# Side-chain swaps in a minibinder against a HEPN domain-containing protein

Target, a HEPN domain-containing protein: MTELRREIKNWWEQGKNDLKKAKVLFNTQNFDGTAFYCQQAVEKSLKALILFKSKEKKIEGHSLVYLGKQAKMPDNFFPSLRKLSPQYFISRYPDVTEEIPYELYDDIVAKEFLDTAEKVILRIKKQLE

Starting binder: SALQEAFELMEGMPDDEYNQLYNAAGYLILKRAGVEGVKRPSNVPEDFDPEDLDSLLDVLEEIYEAGKISKDLYERIAAAFRRAFGQ

Modelled complex:
């Protein structure tokens, strides 16, 4: 297994693990944590796909829109990427805004993030096959 | 939330400007949260002050002045940032 293939696998496995974390947090009613790990799961899955397609080593950043462009994701997924992308910041850093994170999130919003993340990751998986 | 609204409105921008403003806002957020080791993103101006909302609004204004977004979109994003960070 080449070093490049190992790195692709590592990003992909980390993304799968983050999706598992998101599901556990959802089932324990931690909805801000759900949103965060949904974003992370997609971010890491996109990083795997970028390496798979382009063999570039500059895989950085948290913008799912930027990473989605680099991964050449289909245009119809960009509404989903834009929805998930800000959750990296919004779900983790409440002290910089006027709102408390757990009051921003409920089970309905968190379920939508889970469903969105699963749809995006399924598409990425098909492209890694 | 006002921050969520700002990011949703940003969806109306071209991708490069979206990513610049996303990175600038993210840099400000992480610095205000006290996260250690945060580096200025390469597409954020060198004179950007992450503790100063006006630096973020300047990035947005430059995007508008370059003709990349409408006046209405510019004003709505600016108002959302002021509500999110100006309190």

All structures and outcomes here come from comparing computed predictions, not from measurements.

## Asparagine 19 to aspartate

Q: Binder Asn19 hydrogen-bonds to target Ser63 and touches Tyr66. Real talk, is aspartate bad news for predicted binding?

A: No, it's neutral news, so the starting design remains the baseline. The similarly shaped Asp19 keeps both contacts.

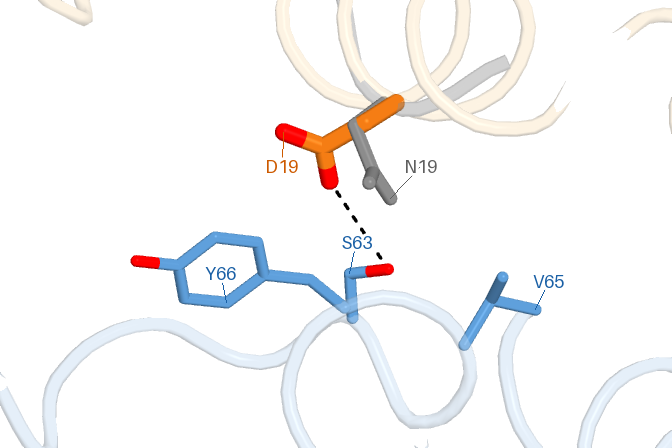
Asparagine 19 (gray) to aspartate (orange), with target Ser63, Val65 and Tyr66 (blue). The close-ups each come from a single predicted structure, whose polar contacts are dashed; the text goes by what most predictions agree on, which may be fewer bonds.

## Glycine 26 to methionine

Q: Binder Gly26 grazes target Phe89. What would you expect methionine to do to binding?

A: Probably weaken it. The mutant has no reliable modelled placement, perhaps because this spot lacks room for a long side chain.

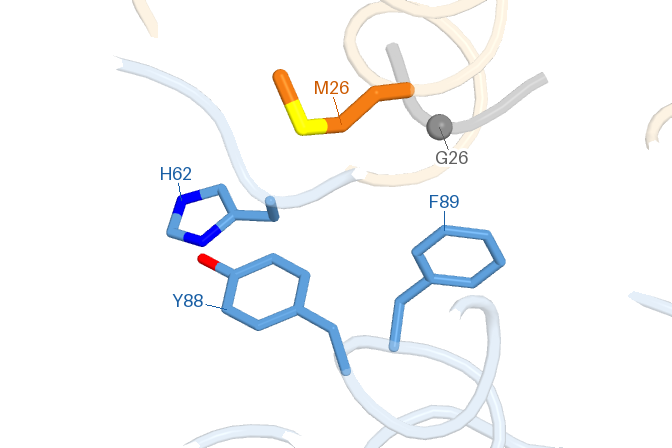
Glycine 26 to methionine, with target His62, Tyr88 and Phe89.

## Phenylalanine 7 to asparagine, glutamate 11 to histidine

Q: Binder Phe7 rests on target Pro86 and Ile90, and binder Glu11 on target Arg82. Does predicted binding get worse or better with these swaps?

A: Much worse, most likely. Docking becomes uncertain. Losing a nonpolar ring may hurt, but neither swap is tested alone.

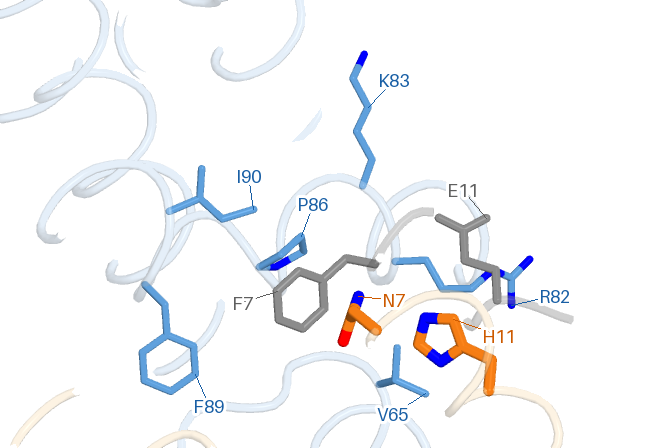
Phenylalanine 7 to asparagine and glutamate 11 to histidine, with target Arg82, Pro86 and Ile90.

## Serine 1 to aspartate, isoleucine 29 to tyrosine

Q: Binder Ser1 brushes target Leu104, while binder Ile29 meets target Phe89, Tyr93 and Val96. Are these swaps bad news for predicted binding?

A: Yes, it suffers. Asp1 has no stable contact. Tyr29 adds target Ile90, Thr97 and a hydrogen bond to Tyr93's backbone, but the binder shifts and its Gln4 and Phe7 leave Ile90. The bulky ring may force that move.

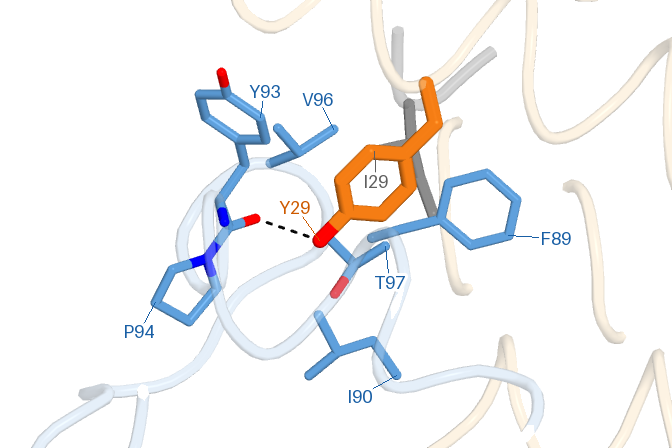
Isoleucine 29 to tyrosine, with target Phe89, Tyr93 and Val96.

## Aspartate 15 to leucine

Q: Binder Asp15 touches target Val65 and Lys69 and salt-bridges Arg82. What should leucine do to predicted binding, if anything?

A: Probably nothing. Leu15 keeps Val65 and Lys69. Nonpolar packing may offset losing the Arg82 bridge and binder Asp16's bridge to Lys69.

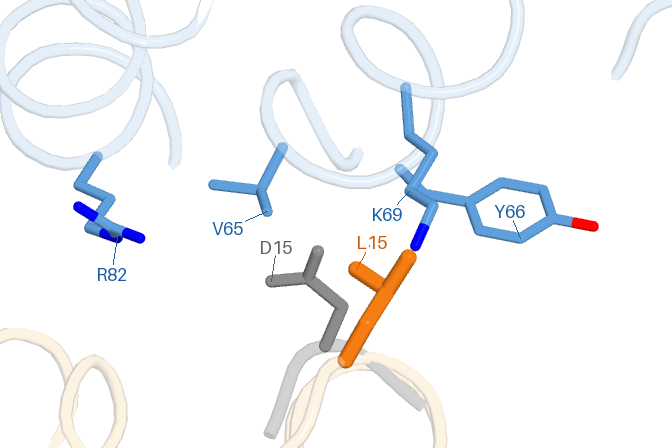
Aspartate 15 to leucine, with target Val65, Lys69 and Arg82.

## Leucine 3 to arginine, tyrosine 18 to leucine

Q: Binder Leu3 lies against target Ile90 and Thr97, and binder Tyr18 against target Val65. Is this mutant's predicted binding worse or better?

A: Worse, most likely, with no dependable docking. Charge beside Ile90 or the missing ring could be responsible.

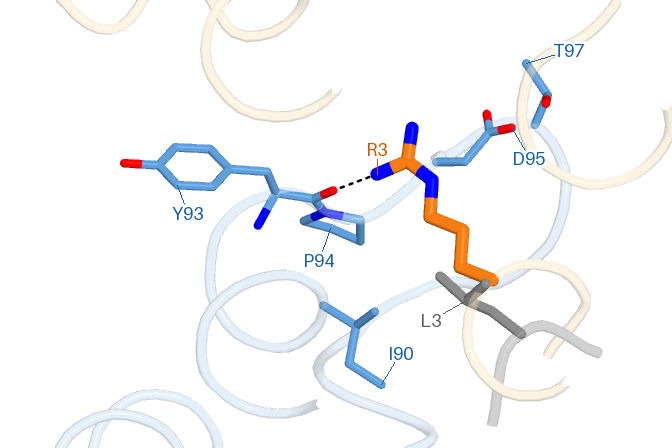
Leucine 3 to arginine, with target Ile90 and Thr97.

## Glutamate 11 to threonine, arginine 32 to proline

Q: Binder Glu11 and Arg32 touch target Arg82 and Val96, respectively. Frankly, is this pair of swaps bad news?

A: Yes, predicted binding suffers, and the binder's placement is unclear. Proline may disrupt its second helix, though threonine could also contribute.

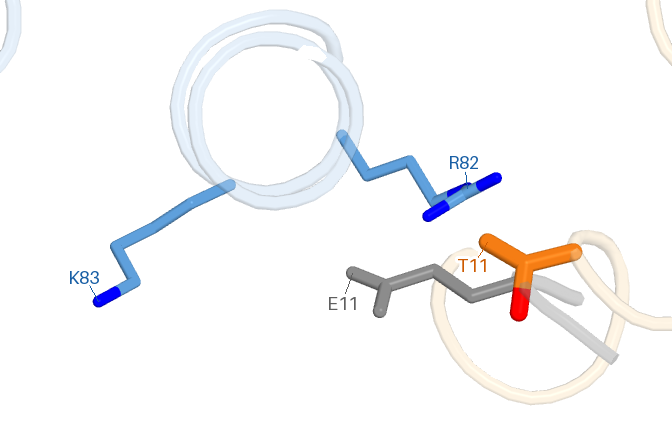
Glutamate 11 to threonine, with target Arg82 and Lys83.

## Leucine 30 to glutamine

Q: Binder Leu30, in the second helix, contacts target Phe89 and Tyr93. How would you expect glutamine to affect binding?

A: Probably strengthen it, making this mutant the baseline. Gln30 keeps both contacts, binder Glu11 and Met13 gain backbone hydrogen bonds with target Arg82, and binder Asn19 reaches target Val65. Glutamine may let the binder settle more favorably.

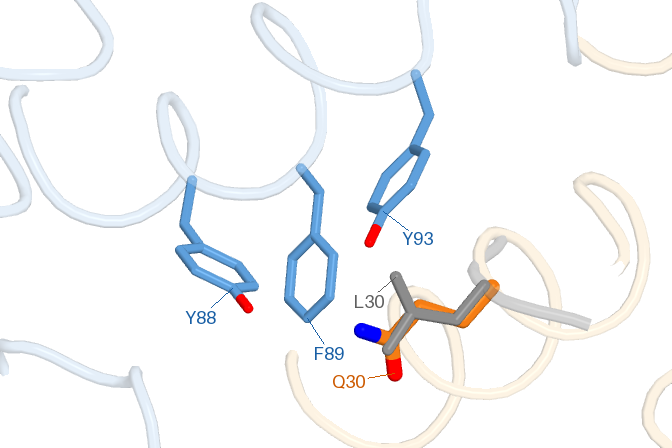
Leucine 30 to glutamine, with target Tyr88, Phe89 and Tyr93.

## Proline 14 to isoleucine, phenylalanine 85 to glutamate

Q: Binder Pro14 and Phe85 skim target Arg82 and Val96, respectively. Do these swaps make predicted binding worse or better?

A: Worse, most likely. Ile14 has no lasting contact, Glu85 only grazes target Glu98, and the backbone bonds with Arg82 disappear. Proline may have braced the loop beside them.

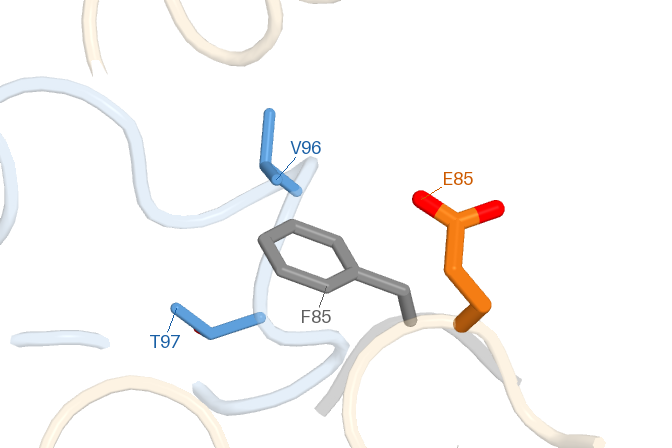
Phenylalanine 85 to glutamate, with target Val96 and Thr97.

## Isoleucine 29 to arginine, arginine 32 to glutamate

Q: Binder Ile29 touches target Phe89 and Tyr93, and shares target Val96 with binder Arg32. Are these swaps bad news?

A: Yes, modelled binding suffers. Arg29 meets target Tyr93, Asp95 and Pro94's backbone but leaves Phe89, while Glu32 hardly reaches Val96. The binder shifts and loses its Arg82 backbone bonds, possibly for want of nonpolar anchoring.

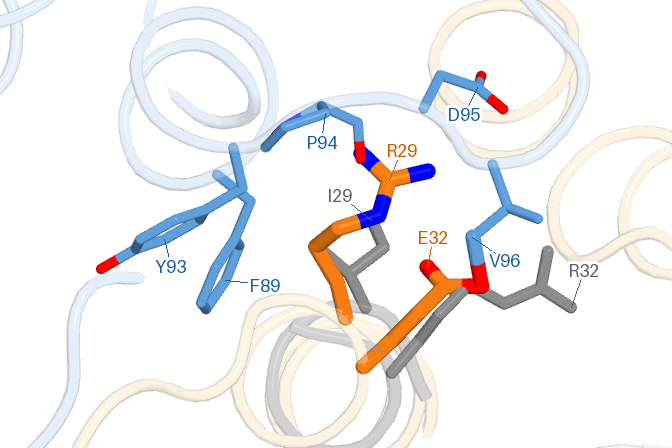
Isoleucine 29 to arginine and arginine 32 to glutamate, with target Phe89, Tyr93 and Val96.

## Glutamine 30 to valine

Q: Binder Gln30 sits against target Phe89 and Tyr93. What do you expect valine to do to binding?

A: Probably weaken it. Val30 touches both rings, yet the backbone bonds with target Arg82 vanish. Local contacts alone don't explain the difference.

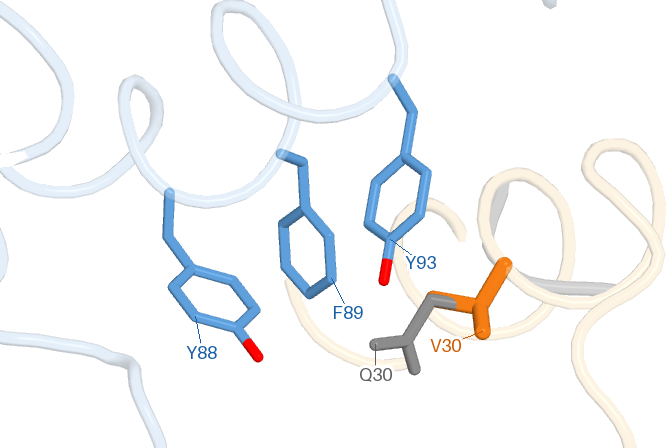
Glutamine 30 to valine, with target Phe89 and Tyr93.

## Glutamine 4 to arginine, serine 42 to glutamate

Q: Binder Gln4 touches target Ile90, while binder Ser42, in a loop, has no regular partner. Is predicted binding worse or better after these swaps?

A: Better, most likely, and both join the baseline. Arg4 keeps Ile90, reaches target Tyr105 and hydrogen-bonds to Leu104's backbone. Glu42 finds no partner, so arginine's reach is a plausible but unproven explanation.

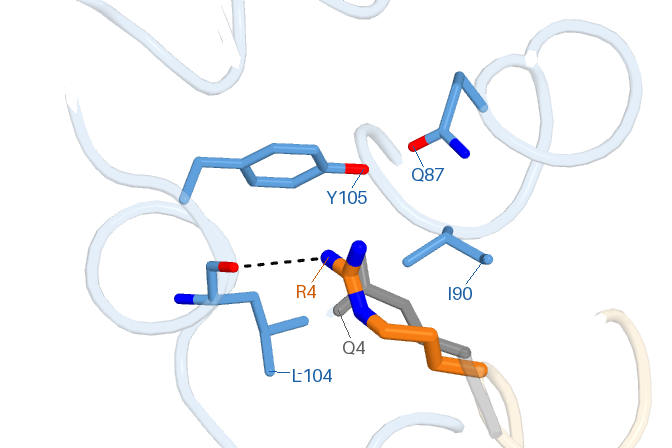
Glutamine 4 to arginine, with target Ile90, Leu104 and Tyr105.

## Alanine 2 to asparagine

Q: Binder Ala2 makes no consistent target contact. Real talk, is asparagine bad news?

A: No, predicted binding holds level, and the baseline stays. Asn2 gains a backbone hydrogen bond with target Glu99, perhaps too exposed to matter.

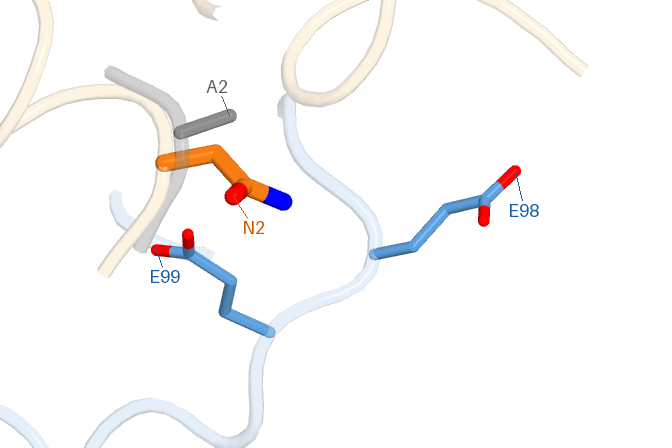
Alanine 2 to asparagine, with target Glu98 and Glu99.

## Tyrosine 18 to tryptophan, alanine 84 to tyrosine

Q: Binder Tyr18 contacts target Val65 and Arg82, while binder Ala84 brushes target Val96 and Glu98. What should these swaps do to predicted binding?

A: Probably strengthen it, so both enter the baseline. Trp18 adds target Ser85 and Pro86. Tyr84 lies against target Tyr93 and Asp95 and hydrogen-bonds to Tyr93's backbone. Either larger side chain may help by covering more surface.

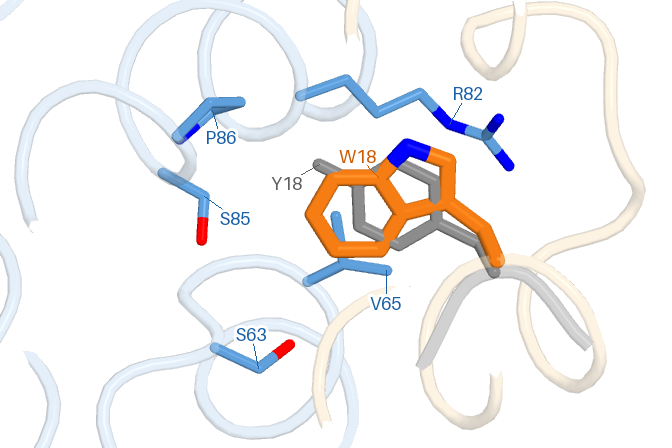
Tyrosine 18 to tryptophan, with target Val65, Arg82, Ser85 and Pro86.

## Aspartate 15 to valine, glutamate 42 to glutamine

Q: Binder Asp15 touches target Val65 and salt-bridges Lys69 and Arg82, and binder Glu42 now pairs with target Lys58. Is this mutant's predicted binding worse or better?

A: Worse, most likely. Val15 keeps only Val65, and Gln42 disengages. Lost salt bridges may matter, but leucine's neutral showing at 15 suggests that losing this position's charge is not the whole story.

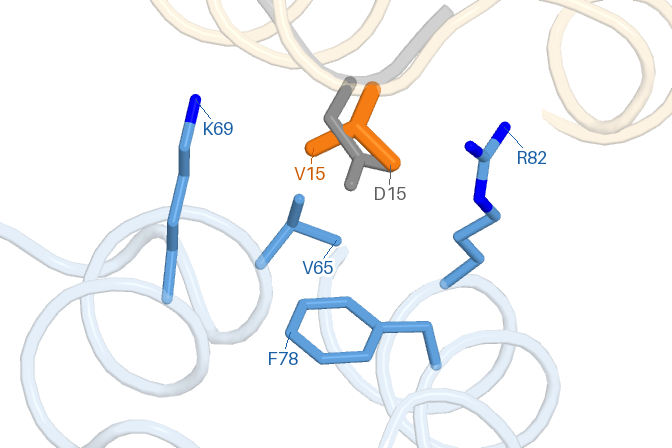
Aspartate 15 to valine, with target Val65, Lys69 and Arg82.

## Arginine 4 to methionine, glutamine 30 to arginine

Q: Binder Arg4 engages target Ile90 and Leu104, and binder Gln30 target Phe89 and Tyr93. Are these swaps bad news?

A: Yes, computed binding suffers. Met4 retains only Ile90, and Arg30 only Phe89. Losing either the Leu104 backbone bond or the Tyr93 contact could explain it.

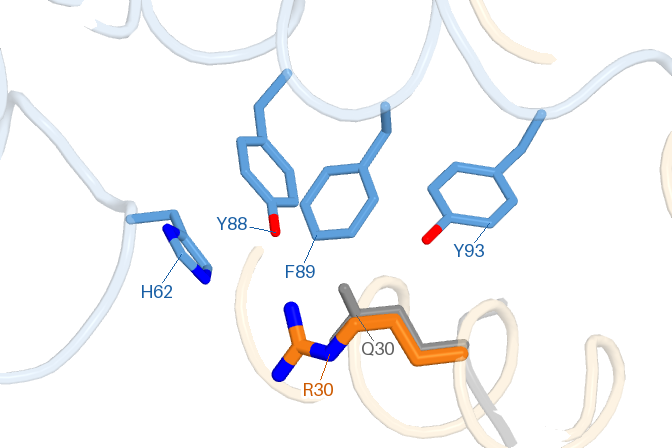
Glutamine 30 to arginine, with target Phe89 and Tyr93.

## Alanine 2 to methionine, tyrosine 84 to arginine

Q: Binder Ala2 has a backbone hydrogen bond with target Asp95, while binder Tyr84 holds target Tyr93 and Asp95. What would you expect these swaps to do to binding?

A: Probably weaken it greatly. No trustworthy docked arrangement emerges. The lost ring is a suspect, though methionine may share the blame.

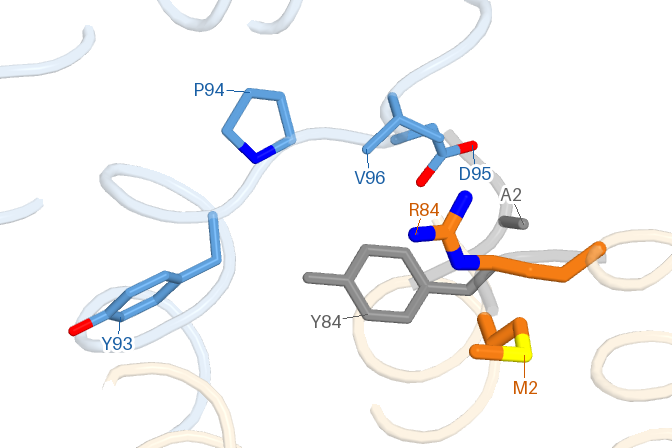
Tyrosine 84 to arginine and alanine 2 to methionine, overlaid on the baseline's pose, with target Tyr93 and Asp95.

## Phenylalanine 7 to leucine, tyrosine 84 to asparagine

Q: Binder Phe7 covers target Pro86, Phe89 and Ile90, and binder Tyr84 target Tyr93 and Asp95. Does predicted binding get worse or better with this mutant?

A: Far worse, most likely. Leu7 loses Phe89, and Asn84 moves to target Thr97 and Val96's backbone. The smaller side chains probably cannot replace the aromatic packing, though their separate effects are unknown.

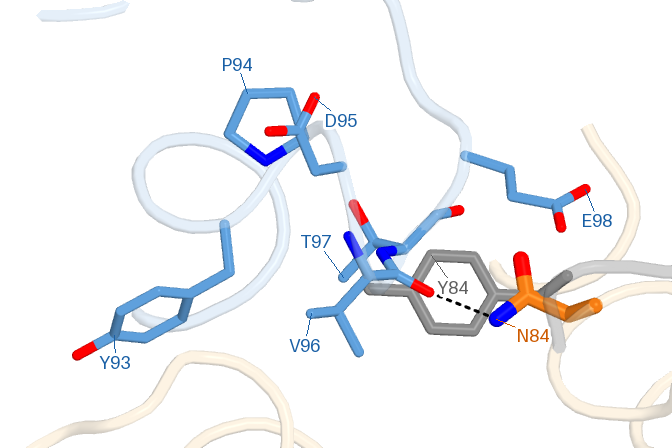
Tyrosine 84 to asparagine, with target Tyr93, Val96 and Thr97.

## What this target wants

The best design carries glutamine 4 to arginine, tyrosine 18 to tryptophan, leucine 30 to glutamine, serine 42 to glutamate and alanine 84 to tyrosine. Its predicted binding is far better than the starting design's, with a confidently modelled interface.

Final binder: SALREAFELMEGMPDDEWNQLYNAAGYLIQKRAGVEGVKRPENVPEDFDPEDLDSLLDVLEEIYEAGKISKDLYERIAAAFRRYFGQ

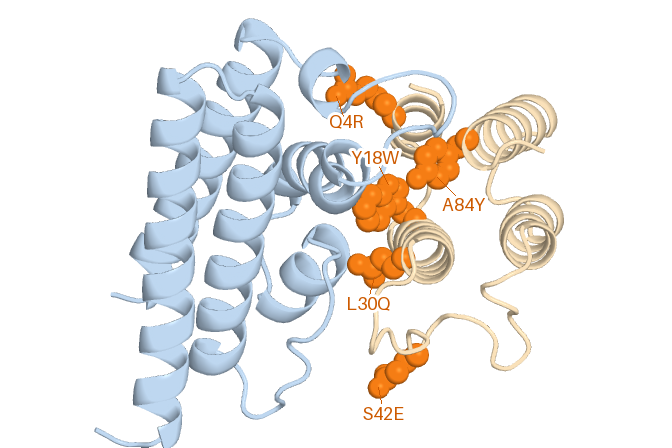
The final complex, with the target pale blue, the binder pale orange and changed side chains as orange spheres.

The predictions favor covering target Pro86, Phe89, Ile90 and Tyr93 with nonpolar and aromatic side chains, here binder Leu3, Phe7, Trp18, Ile29 and Tyr84. Support for each comes from contacts and paired swaps, whereas single swaps favor glutamine at binder position 30 over leucine or valine.

Polar contacts surround this patch in the favored design. Binder Arg4 bonds to target Leu104's backbone, binder Asn19 to target Ser63, and the untested binder Tyr22 to target His62 and Ser85. Acidic binder residues 11, 15 and 42 face the target's lysines and Arg82.

The predictions discourage methionine at binder position 26. Less certainly, they argue against tyrosine or arginine at 29, proline at 32, and removing the rings at 7, 18 or 84.